# Substitutions in a nanobody against YtcD

The target is YtcD, a putative bacterial HTH-type transcriptional regulator.

Target sequence: MLTIDNQNYICSLDYAVSLIKGKWKAVIICHLNDQSYRFLELHRKLSGISEKVLTEKLREMENDELVERISYPEIPPRVEYRLTALGLMLFKVLYSLQLWGDDYIAYKSERPEFTKQP

Starting nanobody, numbered sequentially rather than by an antibody scheme: QVQLVESGGGLVQPGGSLRLSCAASGFTLSDFDTYWVRQAPGKGPEWLSHMSYDGSDIKYTDSVKGRFTISRDNAKNTLYLQMNSLKPDDTAVYYCVAFSGFNSETIYWGQGTQVTVSS

Every structure and outcome here comes from computation, not from experiment.

## Round 1: G101D

Binder G101, in CDR3, hydrogen-bonds to target Y81 through its backbone. With aspartate, the modelled interaction gets stronger, and this design becomes the template for further substitutions. D101 bonds to target Y81, rests against F39 and V79, and forms a salt bridge with R69. These gains probably outweigh binder N103's lost hydrogen bond to target T55.

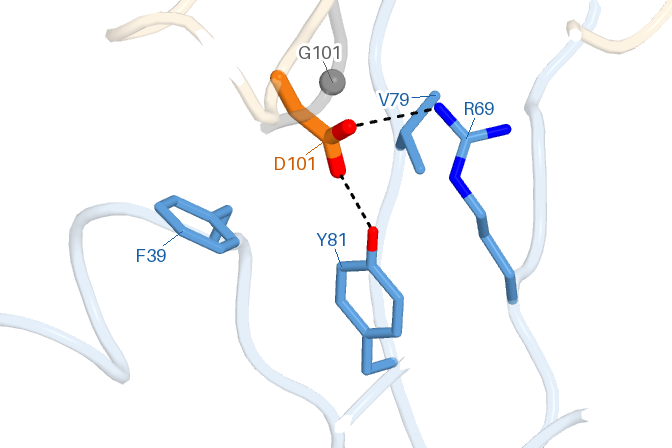
G101D, with the old side chain gray, the new one orange, and target F39, R69, V79 and Y81 blue. Each close-up shows one of several predicted models, with close polar atoms joined by dashes; the description keeps to bonds found in a majority of the models.

## Round 2: F99L

F99 in CDR3 lies against target P77 and V79. Leucine makes the modelled interaction much weaker and is dropped. No reliable pose emerges, but this nonpolar patch may need the broad aromatic ring.

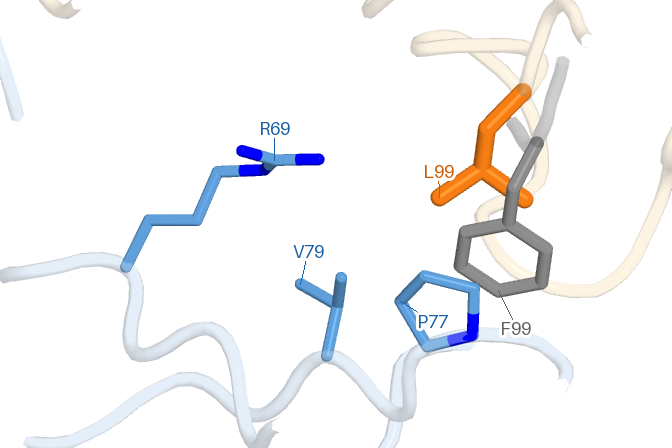
F99L with target R69, P77 and V79.

## Round 3: Y53N and F102L

Y53 in CDR2 touches target R59 and R69, while F102 in CDR3 meets both of those plus F39 and T55. With asparagine at 53 and leucine at 102, the modelled interaction weakens, so the template stays.

N53 only grazes target R69, L102 keeps just F39, and binder E105 leaves target L40. Lost packing is a plausible cause, though neither substitution can be blamed alone.

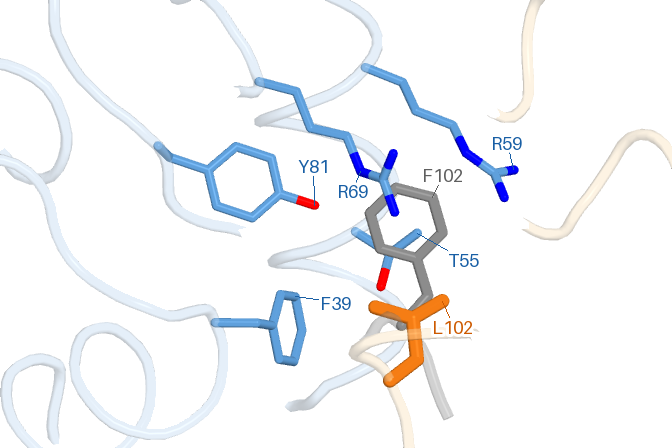
F102L with target F39, T55, R59, R69 and Y81.

## Round 4: F102M and N103I

Binder F102 covers target F39, T55, R59 and R69, and its neighbour N103 brushes target E51. Methionine and isoleucine together leave the modelled interaction about the same and are not kept. M102 retains the ring's partners except R69, perhaps thanks to its flexibility, while I103 makes no lasting contact.

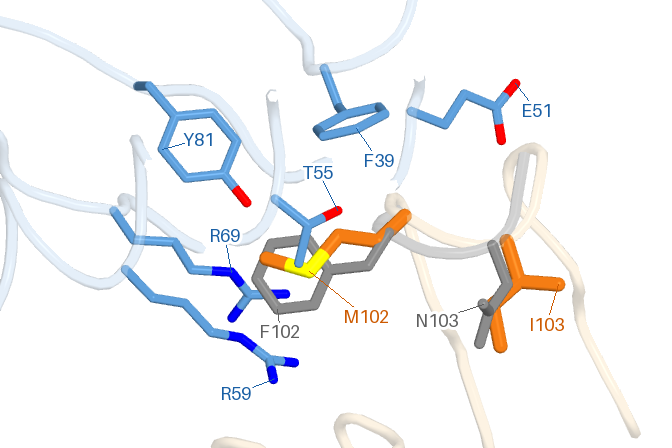
F102M and N103I with target F39, E51, T55, R59, R69 and Y81.

## Round 5: F102Y

This substitution adds a hydroxyl to the binder ring lying against target F39, T55, R59 and R69. The modelled interaction hardly changes, and F102 stays. Y102 touches only F39 and T55, which suggests that packing against the arginines is dispensable here.

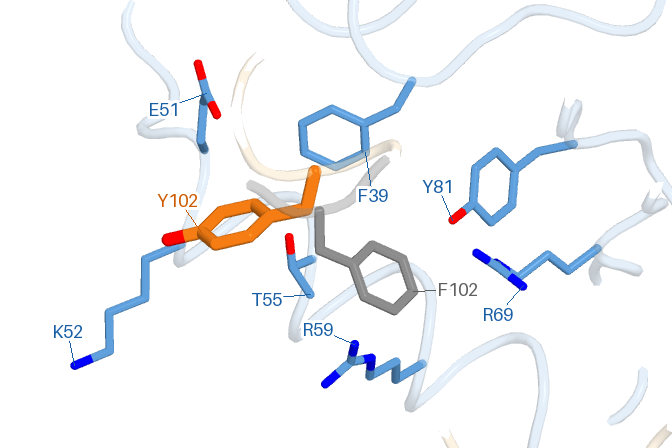
F102Y with target F39, E51, K52, T55, R59, R69 and Y81.

## Round 6: F102R

Arginine now replaces the same ring, again at target F39, T55, R59 and R69. The result is a stronger modelled interaction, and R102 joins the template.

R102 contacts target F39 and T55 and hydrogen-bonds to T55, which may help. However, it also sits near positively charged target R59, and binder E105 loses its packing with target L40, so the contacts explain the gain only partly.

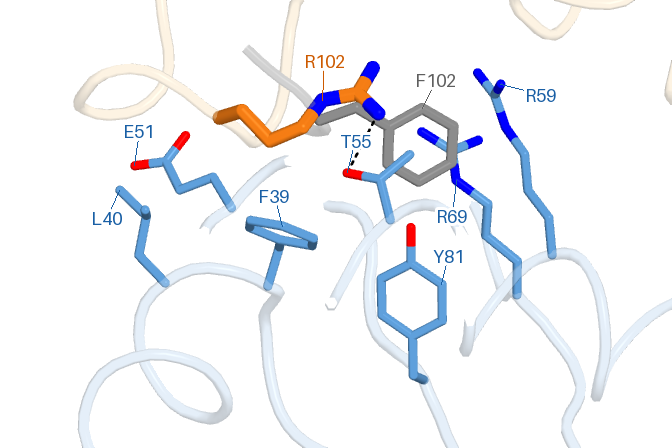
F102R with target F39, L40, E51, T55, R59, R69 and Y81.

## Round 7: Y35L

Y35 in CDR1 rests on target P77. With leucine, the modelled interaction holds steady, and the template is unchanged. L35 still reaches P77, so a smaller hydrophobic residue seems sufficient. Binder P45 gains contact with target I75, and binder W47 and H50 with target P73, to no net benefit.

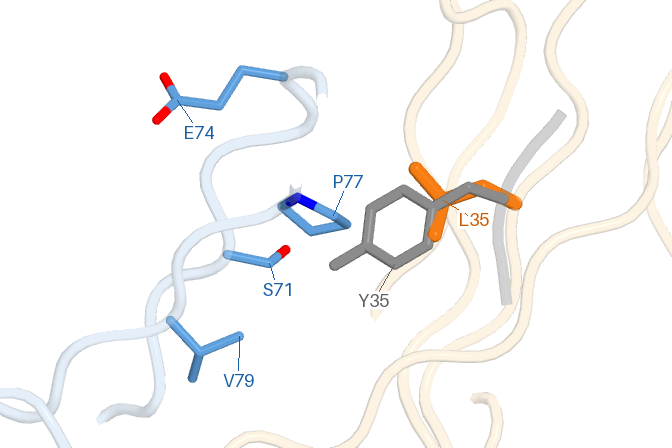
Y35L with target S71, E74, P77 and V79.

## Round 8: D31S

D31 in CDR1 has no persistent partner on the target. Serine makes little difference to the modelled interaction and is not adopted. It also finds no partner, as expected for a peripheral position, although binder P45 picks up target I75.

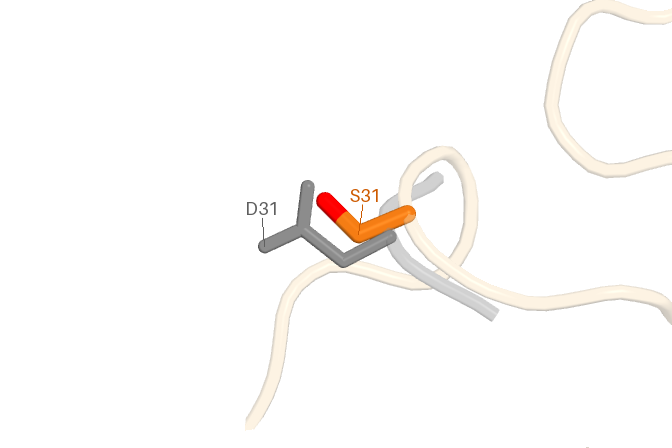
D31S, with no target residue close enough to draw.

## Round 9: N103I

In the current template, binder N103 makes a backbone hydrogen bond to target E51. The modelled interaction is about as strong with isoleucine, so N103 remains. I103 has no stable contact, and binder R102 loses its bond to target T55, while E105 regains target L40. These small shifts may cancel.

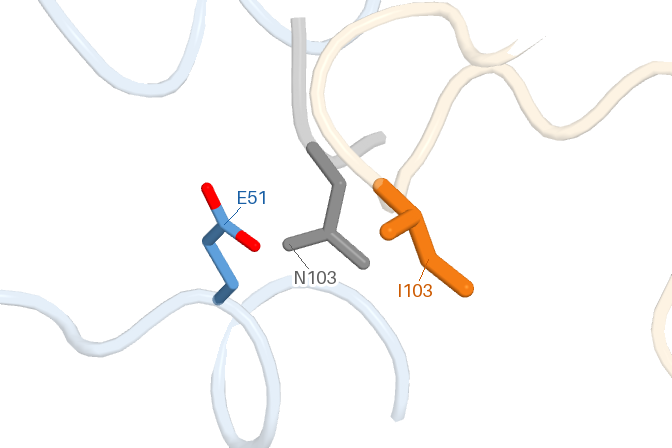
N103I with target E51.

## Round 10: S52A and S100N

S52 in CDR2 just skims target R69, and S100 in CDR3 has no consistent contact. With alanine at 52 and asparagine at 100, the modelled interaction gets stronger, and both are carried forward.

Neither residue gains contacts itself. Instead, binder D54 forms a salt bridge with target R59 and binder E105 settles against target L40, while R102 loses its bond to target T55. The benefit may come from altered loop positioning, and it cannot be assigned to either substitution.

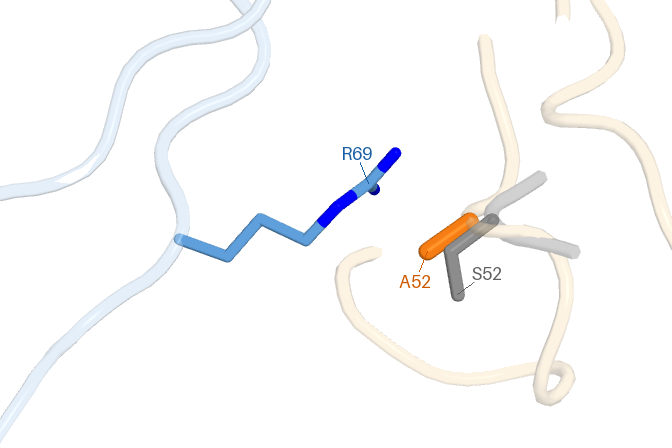
S52A with target R69.

## Round 11: E105F

E105 in CDR3 pairs with the charge of target R38 and leans on L40. Phenylalanine leaves the modelled interaction far weaker and is rejected. The complex cannot be placed with confidence, but trading a salt bridge for a bulky neutral ring is a likely cause.

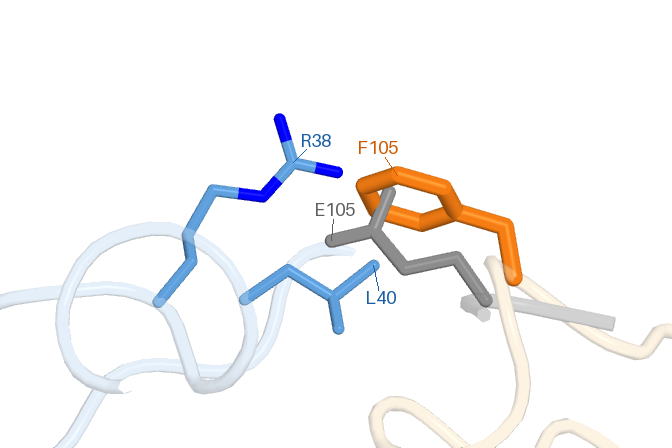
E105F with target R38 and L40.

## Round 12: I107L

I107 in CDR3 sits against target P77. Switching to leucine barely moves the modelled interaction, and I107 stays. The similarly sized L107 keeps that contact, which probably explains the tolerance, even though binder Y53 loses a hydrogen bond to target R59.

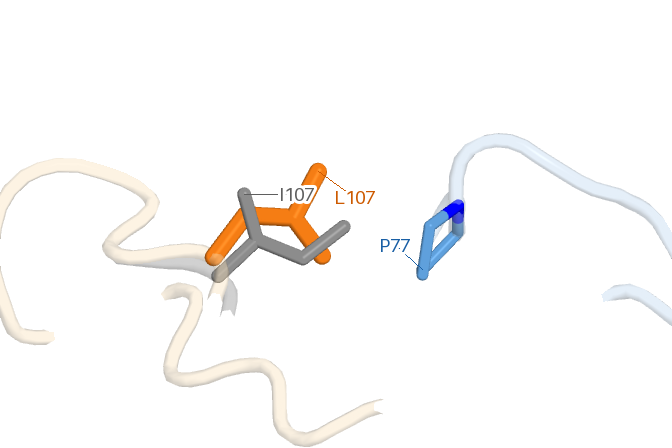
I107L with target P77.

## Round 13: Y53L

Binder Y53 hydrogen-bonds to target R59 and lies along R69. The modelled interaction gets much weaker with leucine, so tyrosine is retained.

L53 scarcely reaches R69. Binder W47 also loses target E74, although E105 gains packing with target R38. A flat ring with a polar tip probably suits these arginines better than a short aliphatic chain.

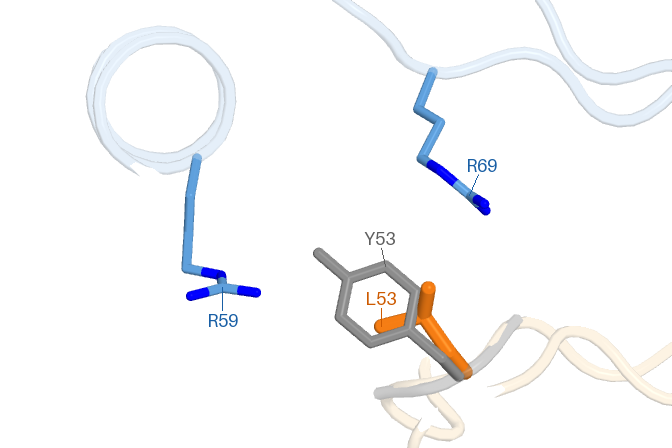
Y53L with target R59 and R69.

## Round 14: D54Q

D54 in CDR2 touches target R59 and forms a salt bridge with it. Glutamine gives a comparable modelled interaction and is not kept. Q54 hydrogen-bonds to target E62 instead, which may offset losing both the bridge and binder Y53's bond to R59.

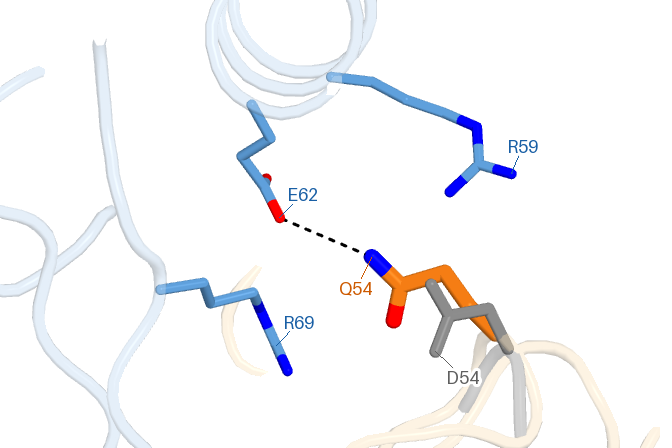
D54Q with target R59, E62 and R69.

## Round 15: A52D

Binder A52 makes only glancing contact with target R69. With aspartate, the modelled interaction stays level, and the template keeps alanine. D52 adds a salt bridge to R69 and a hydrogen bond to target S71. Binder D33 and D101 already pair with R69, so another acid may only just repay the cost of shedding its water.

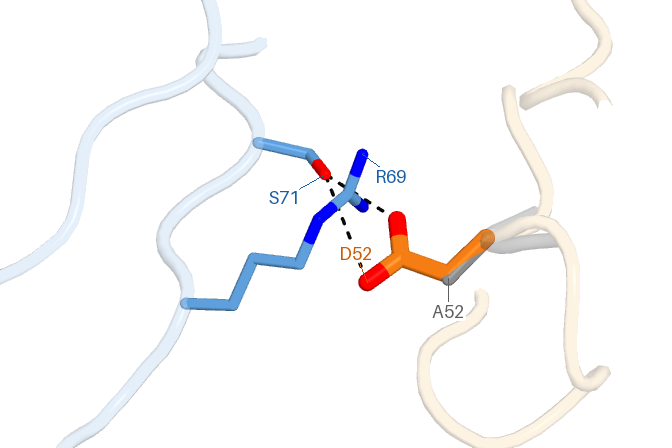
A52D with target R69 and S71.

## Round 16: R102F

Binder R102 now rests on target F39, close to the positive charge of R69. Restoring phenylalanine weakens the modelled interaction sharply, and arginine stays.

F102 touches target F39 and T55, but binder Y53 and D54 lose their polar links to target R59, and binder W47 trades target E74 for I75. Arginine may therefore help by supporting the wider arrangement, since its own contacts do not explain the preference.

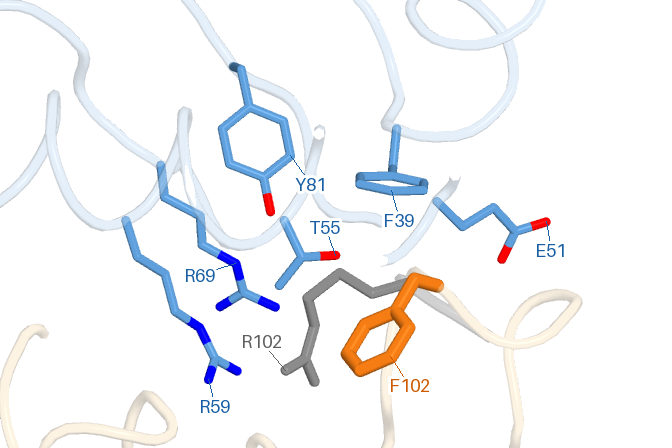
R102F with target F39, E51, T55, R59, R69 and Y81.

## Round 17: D101A

Binder D101 bridges to target R69, hydrogen-bonds to Y81, and touches F39 and V79. Trimming it to alanine yields a far weaker modelled interaction, and the substitution is discarded. There is no trustworthy pose to inspect, but with aspartate beating both glycine and alanine, the carboxylate looks important.

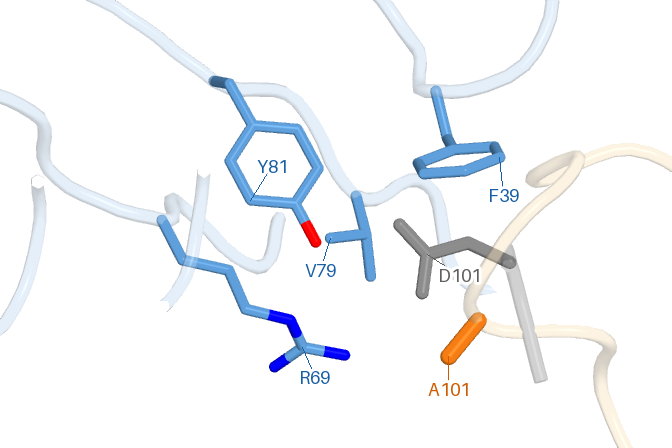
D101A with target F39, R69, V79 and Y81.

## Round 18: N103R

Binder N103 lightly touches target E51. The modelled interaction is essentially unchanged by arginine, which is not adopted. Despite its opposite charge, R103 forms no lasting pair with E51, perhaps because it stays in solvent. Elsewhere, binder W47 gains contact with target I75.

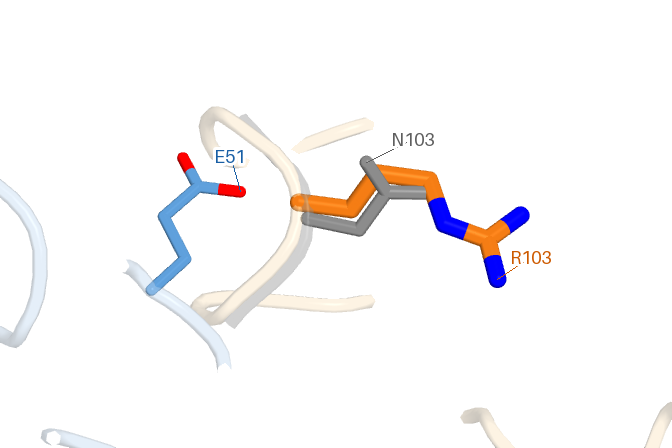
N103R with target E51.

## Round 19: E105Q

Glutamine keeps the shape but removes the charge of binder E105, the partner of target R38 and L40. The modelled interaction becomes much weaker, so E105 stays.

Q105 still touches L40, but the R38 salt bridge is gone. Binder D54 also loses its bridge to target R59, which now lies near binder R102. Together with E105F, this points to a need for negative charge at 105.

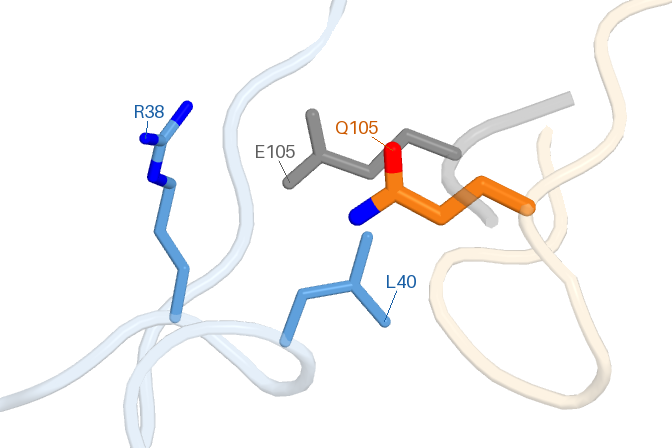
E105Q with target R38 and L40.

## The final design: S52A, S100N, G101D and F102R

The best design is the template from round 10, whose modelled interaction is far stronger than that of the starting nanobody.

Final sequence: QVQLVESGGGLVQPGGSLRLSCAASGFTLSDFDTYWVRQAPGKGPEWLSHMAYDGSDIKYTDSVKGRFTISRDNAKNTLYLQMNSLKPDDTAVYYCVAFNDRNSETIYWGQGTQVTVSS

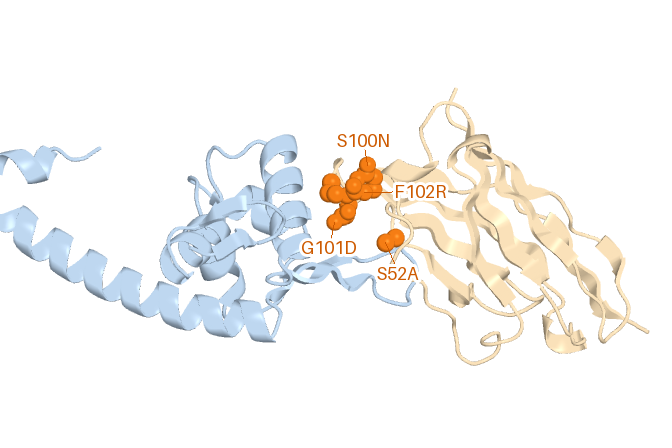
The final complex, with the target pale blue, the binder pale orange, and side chains that differ from the start as orange spheres.

## What YtcD wants from a binder

The predictions favor acids facing the target's arginines, above all binder D101 at target R69 and Y81, and binder E105 at target R38. They also favor aromatic rings at binder Y53, beside target R59 and R69, and at binder F99, over target P77 and V79. Arginine is the best residue tried at binder position 102, despite the positive charges nearby. Binder A52 and N100 are favored as a pair, apparently through indirect effects.

Binder Y35 and I107 both accept leucine against target P77, and positions 31, 54 and 103 tolerate the substitutions tried. Binder D33, V37, W47 and H50 also contact the target, but their preferences are untested.

The predictions argue against neutralizing 101 or 105, replacing the rings at 53 or 99 with leucine, or returning 102 to phenylalanine. They also give no reason to add charges simply because a partner is close: neither D52 nor R103 strengthens the modelled interaction.